Scientist: The target is a DUF1735 domain-containing protein from Weeksellaceae: MKKYFIFALMGVFSLGAMVSCNDRNDEVIVQNPDNDTYSVVLDINNVNFSIDPANPQSGSIERTFNKPLVDTDVVLIYRKAVSTTDGSPVWQSIPRSIYFGSNVLDYDFDFSRNDIMIYADGNYALSTTPEYISGQTFRVVLVPASQGGKNANVDYSDYNSVIRYFKIDDTKVKTL

The starting design is a 64-residue minibinder: SSAERFWLHMLRKKPQNIPIAKRVLGVPELSDRLEDLAEVLDKMSPERVTELYVEFIKKVNEAQ

The predicted pose of the binder on its target:
Amino acid sequence: MKKYFIFALMGVFSLGAMVSCNDRNDEVIVQNPDNDTYSVVLDINNVNFSIDPANPQSGSIERTFNKPLVDTDVVLIYRKAVSTTDGSPVWQSIPRSIYFGSNVLDYDFDFSRNDIMIYADGNYALSTTPEYISGQTFRVVLVPASQGGKNANVDYSDYNSVIRYFKIDDTKVKTL
Amino acid sequence: SSAERFWLHMLRKKPQNIPIAKRVLGVPELSDRLEDLAEVLDKMSPERVTELYVEFIKKVNEAQ
Repeated sequence: MKKYFIFALMGVFSLGAMVSCNDRNDEVIVQNPDNDTYSVVLDINNVNFSIDPANPQSGSIERTFNKPLVDTDVVLIYRKAVSTTDGSPVWQSIPRSIYFGSNVLDYDFDFSRNDIMIYADGNYALSTTPEYISGQTFRVVLVPASQGGKNANVDYSDYNSVIRYFKIDDTKVKTL
Repeated sequence: SSAERFWLHMLRKKPQNIPIAKRVLGVPELSDRLEDLAEVLDKMSPERVTELYVEFIKKVNEAQ
């Protein structure tokens, strides 16, 4: 049973912003997946969590990649939050907890070379909050673990920092 | 199987329920390591895993 990757991102991701010097950004080639056989930005659009019929406090979304990931790829997932007043989406990294009243909802995920599973787990019946389980959009970003794993300066919880650092063109996205 | 993957996720989230899962699986003396539980689940059909998961959830709810 060793086919799951549970990436607890290394606990140092919050430190990268101070080391990210401005000079390197101007010369890096944009990784643009729209013309390639390999897409690095994949959207799961407007989907409902499948609520566990035996346990109404938990649900999941399952998706299969068109081609298996390479072993060095890291999967990052962001939930589309309610857009700002200017209509721009807010991308919130998962795992993440949402607290409201005495309730909590946890979003989480795991992945393999072939698939991802996104989880919602609450302390309440999920069907009572359709705003958190229905019509949800997730953005999946595939990034290399890097040459030798030296990406410690990137704040993976900050979608825009990831896009800038990896030079990802997020105007061209495929559906997963 | 997806049923096994989901059950192991639930146990990772709430490890206090592992003893209940071990009793439902008939392995109360097994370690609490999820890898060991996964090995037990890997030997079962997905349908059997789902049946036992339903029993597990019922017992978790009774213990609350």

Where do they meet?

Colleague: All structures and changes in binding here are predictions, not measurements. The site is a set of target strands rich in aspartate, with neighbouring loops. On binder helix 1, S2, R5, F6, H9, M10 and K13 lie against the strands. From helix 4, Y53 hydrogen-bonds to target loop residue D52, and I57 rests against target N55.

Scientist: With that design as the parent sequence, what does H to N at position 9 do?

Colleague: Computed binding goes down. Binder H9 lies against target Y119 and D121 and hydrogen-bonds to D121. With asparagine, the binder has no reliable placement, which suggests that the histidine ring helps seat the helix.

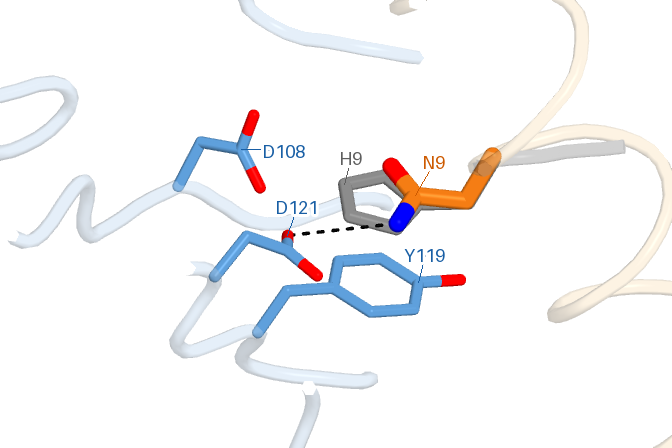
H to N at position 9 near target D108, Y119 and D121, with the old side chain gray, the new one orange and target residues blue. In every panel, a dashed line is a polar contact in that particular model; only those that persist from model to model count as bonds in the text.

Scientist: And E to S at position 4?

Colleague: Predicted binding is essentially unchanged. Neither residue at this helix 1 position keeps a contact with the target. Binder R5 loses its packing against target Y4, apparently at little cost.

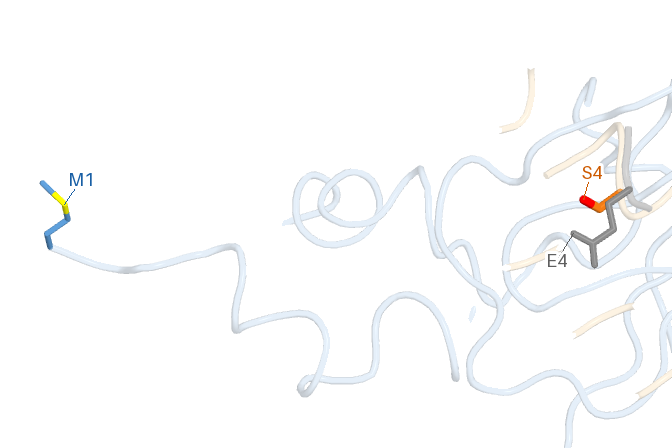
E to S at position 4, with target M1.

Scientist: What about K to N at position 13?

Colleague: Predicted affinity falls. Binder K13 lies against target D106 and D121, forming a salt bridge with D106, whereas asparagine only grazes target D108 and D121. The binder shifts, and its S2, R5 and F6 lose contacts. Asparagine is probably too short to reach D106.

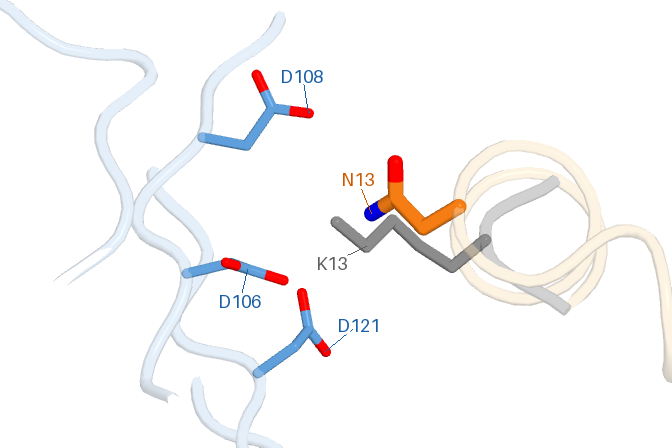
K to N at position 13, with target D106, D108 and D121.

Scientist: Suppose it is K to Y at position 13.

Colleague: That candidate comes out about level in the prediction. Tyrosine keeps the packing against target D106 and D121 and replaces the salt bridge with a hydrogen bond to D106. Reaching that aspartate with a donor may therefore matter more than carrying a charge. The parent sequence keeps lysine.

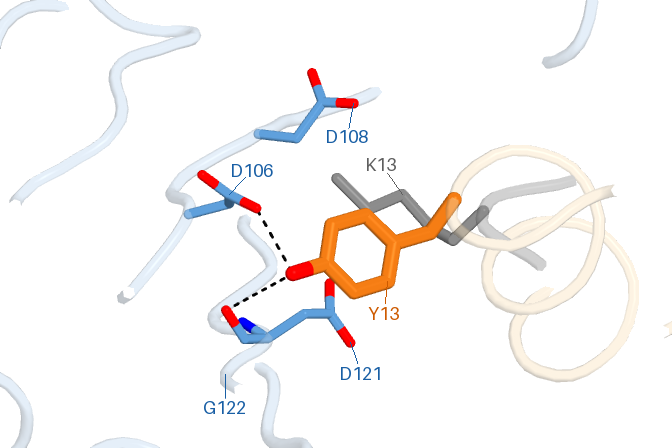
K to Y at position 13, with target D106, D108, D121 and G122.

Scientist: How about F to D at position 6, R to Y at position 12 and D to P at position 42 together?

Colleague: The predicted effect is negative. Binder F6 covers target D52, S58, S60 and Y119, while aspartate finds no lasting partner. Position 12 stays unengaged, position 42 loses a faint touch on target M1, and the binder moves. Repulsion from target D52 or proline straining helix 3 could be responsible, but the effects cannot be separated.

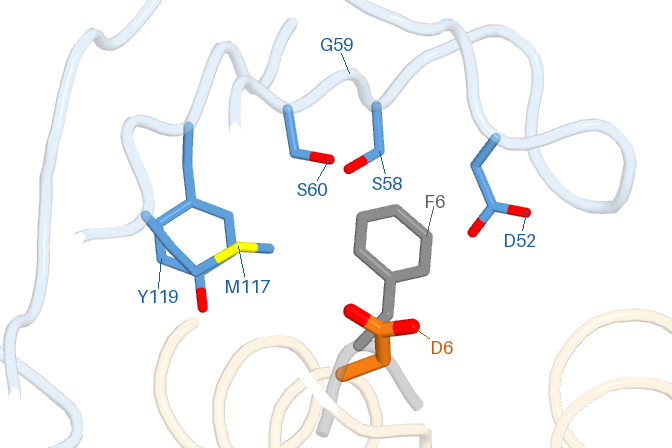
F to D at position 6, with target D52, S58, S60 and Y119.

Scientist: And E to M at position 4, F to R at position 6 and D to K at position 42?

Colleague: Computed binding stays about the same. Of phenylalanine's partners, arginine keeps only target D52, and binder M4 and K42 have none. The binder shifts, losing contacts through S2, R5 and M10, while its R12 gains a salt bridge with target D110. Gains and losses may cancel.

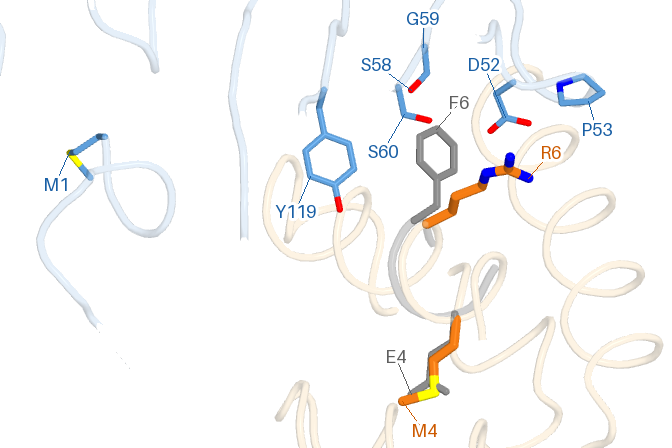
F to R at position 6 and E to M at position 4, with target M1, D52, S58, S60 and Y119.

Scientist: What happens with V to M at position 54?

Colleague: Predicted binding is reduced. The valine, on helix 4, just brushes target A54, and methionine holds no contact. The binder shifts, perhaps because the longer side chain fits poorly beside that loop.

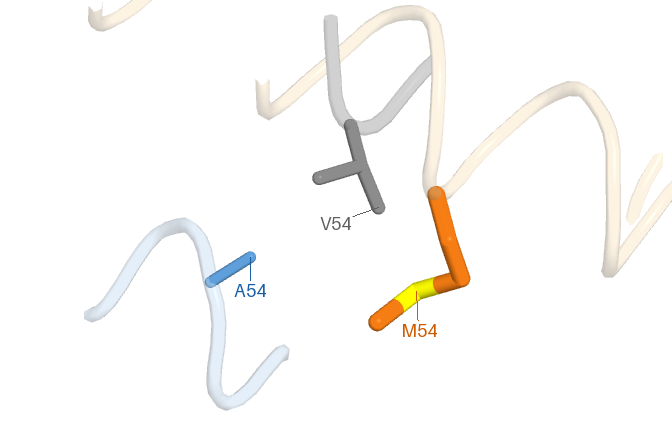
V to M at position 54, with target A54.

Scientist: Take R to P at position 5, F to Y at position 6 and R to V at position 12.

Colleague: That candidate comes out far behind in the prediction. In the parent sequence, R5 forms salt bridges with target D110 and D115 and lies against Y4 and M117. Binder F6 packs nearby, and R12 has no steady partner. After the mutations, no dependable arrangement emerges, and this candidate alone cannot show which is to blame.

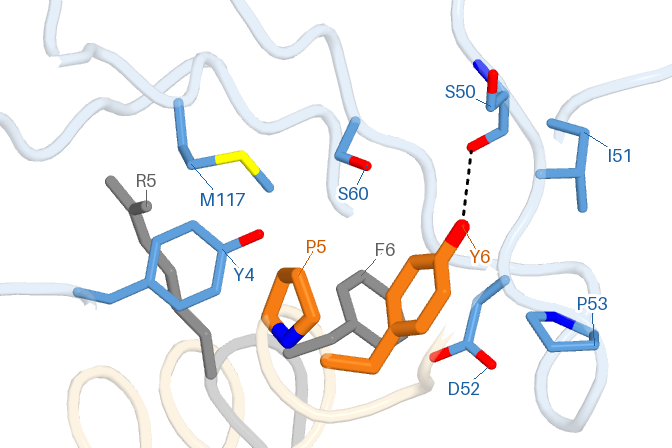
R to P at position 5 and F to Y at position 6, with target Y4, D52, S60 and M117.

Scientist: What does K to N at position 14 do?

Colleague: Computed binding goes down. This binder loop residue loses a glancing contact with target Q57, and binder R5 leaves target Y4. That second loss is tolerated in other candidates, so the contacts do not really explain the drop.

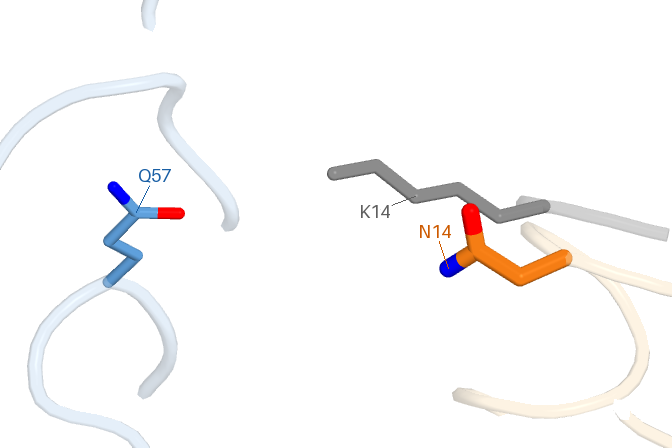
K to N at position 14, with target Q57.

Scientist: And R to P at position 5 by itself?

Colleague: Predicted affinity falls sharply. The binder again has no reliable placement, so this mutation is enough to produce a large drop. Proline cannot pair with target D110 and D115, and it lacks the backbone NH that a helix uses for hydrogen bonding. Either could contribute.

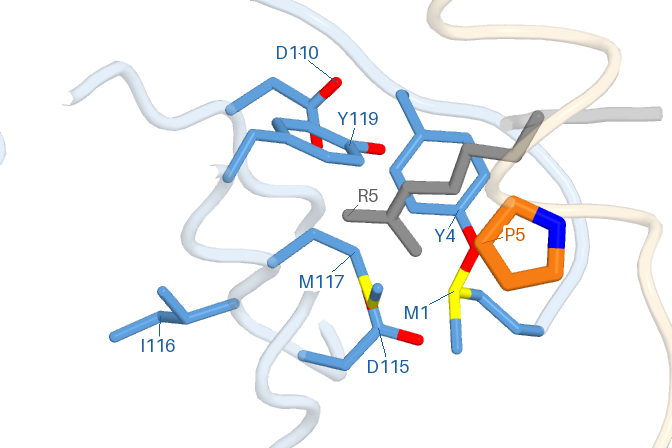
R to P at position 5, with target Y4, D110, D115 and M117.

Scientist: What about E to R at position 4, L to F at position 8 and I to R at position 57?

Colleague: The predicted effect is roughly neutral. Positions 4 and 8 remain unengaged, while position 57 trades packing against target N55 for a salt bridge with D121. As the binder shifts, its R5 and H9 gain hydrogen bonds to target Y119 and D108, respectively, but its S2 loses the bond to target E62. The starting design remains the parent sequence.

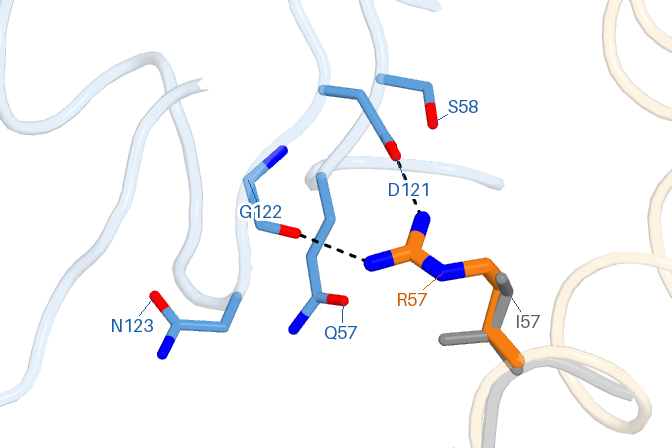
I to R at position 57, with the old binder laid onto the new pose near target Q57, S58 and D121.

Scientist: How does F to I at position 6 fare?

Colleague: Predicted binding is improved, and this becomes the parent sequence. Isoleucine only skims target D52, S60 and Y119, where phenylalanine packs, and binder M10 loses its packing against target S58. The contacts do not explain the gain, though a smaller hydrophobic group might sit more easily on this polar patch.

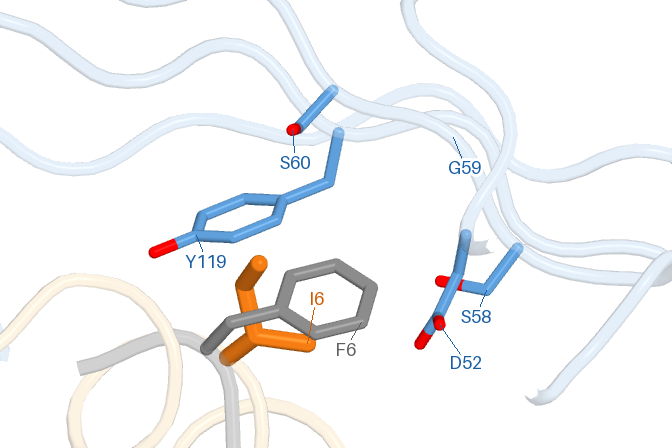
F to I at position 6, with target D52, S58, S60 and Y119.

Scientist: From there, what about D to E at position 42?

Colleague: Predicted affinity holds about steady, and the parent sequence stays. The aspartate lightly touches target M1 and K2, while glutamate makes no lasting contact, so those touches seem to contribute little.

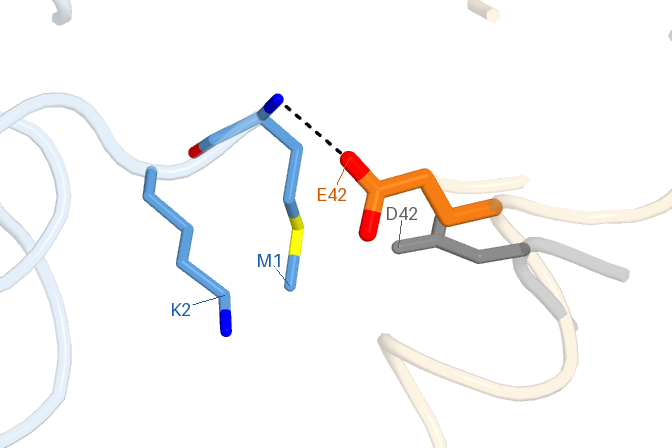
D to E at position 42, with target M1 and K2.

Scientist: And I to A at position 57?

Colleague: It comes out behind in the prediction. In the current parent sequence, isoleucine rests against target A54 and N55. Alanine keeps only A54, and the binder shifts, bringing its I6 against target M117. A methyl group is probably too small to brace helix 4 on the loop.

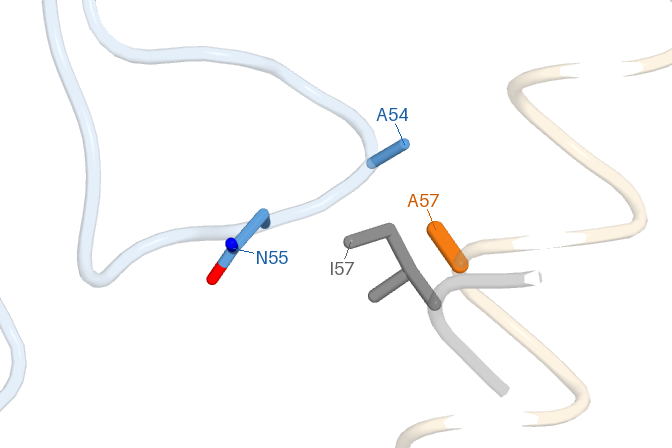
I to A at position 57, with target A54 and N55.

Scientist: What does M to Q at position 10 give?

Colleague: Computed binding goes up, and the mutation is carried forward. Methionine merely grazes target N55, whereas glutamine hydrogen-bonds to target S58 and D121. It has similar reach, but its amide can both donate and accept hydrogen bonds, which likely suits this polar surface.

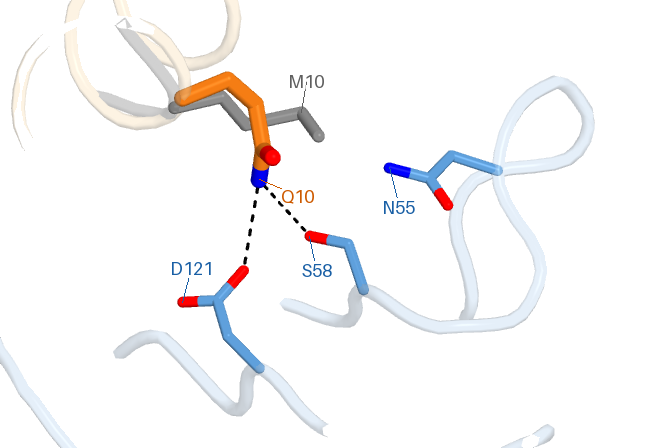
M to Q at position 10, with target N55, S58 and D121.

Scientist: And K to R at position 13, A to E at position 38 and I to M at position 57?

Colleague: Predicted affinity rises, and all three are kept. Arginine retains lysine's salt bridge with target D106 and adds another with D121, plausibly because its broad guanidinium group spans both. On helix 3, glutamate brushes target K2, K3 and Y4, where alanine has no contact. Methionine lies against target A54 and N55, while isoleucine in this parent sequence packs only against N55. No single mutation can be given the credit.

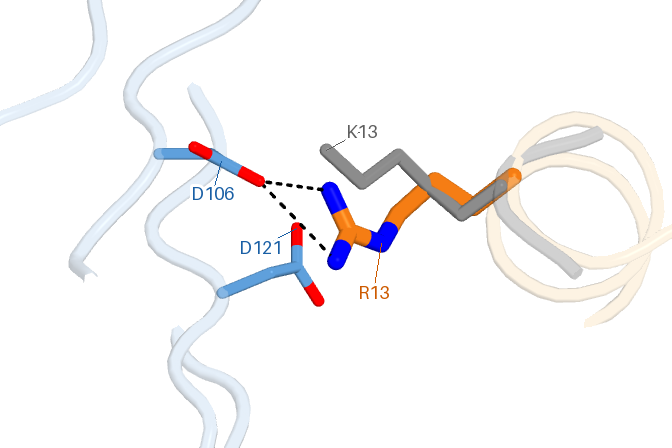
K to R at position 13, with target D106 and D121.

Scientist: Which candidate is best overall?

Colleague: That one, which comes out far ahead of the start in the prediction and has a confidently modelled interface. It carries I6, Q10, R13, E38 and M57: SSAERIWLHQLRRKPQNIPIAKRVLGVPELSDRLEDLEEVLDKMSPERVTELYVEFMKKVNEAQ

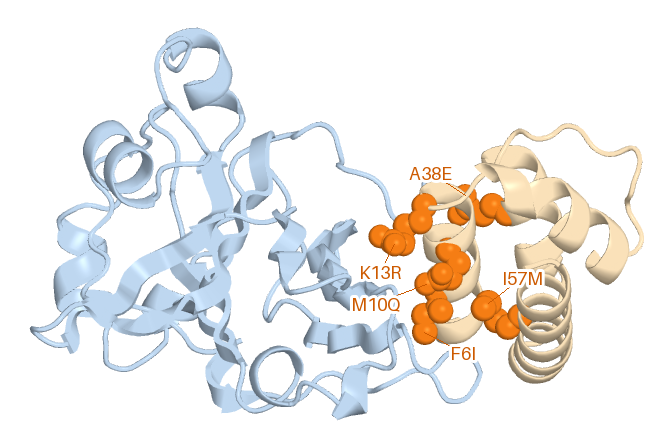
The final complex, with the target pale blue, the binder pale orange and side chains that differ from the start as orange spheres.

Scientist: So what does this target want from a binder?

Colleague: The predictions favor a helix that presents positive charges and hydrogen-bond donors to the acidic strands. Binder R5 pairs with target D110 and D115, binder H9 meets target Y119 and D121, and binder Q10 bonds to target S58 and D121. Position 13 seems to need a donor long enough to reach target D106, such as lysine, tyrosine or arginine. Binder S2 and Y53 add hydrogen bonds to target E62 and D52, though neither is varied here.

They also favor isoleucine over phenylalanine at binder position 6, and a sizeable side chain at 57, such as isoleucine or methionine, against the target's A54 and N55 loop. They argue most strongly against proline at binder position 5, and also against asparagine at 9, 13 or 14, methionine at 54 and alanine at 57.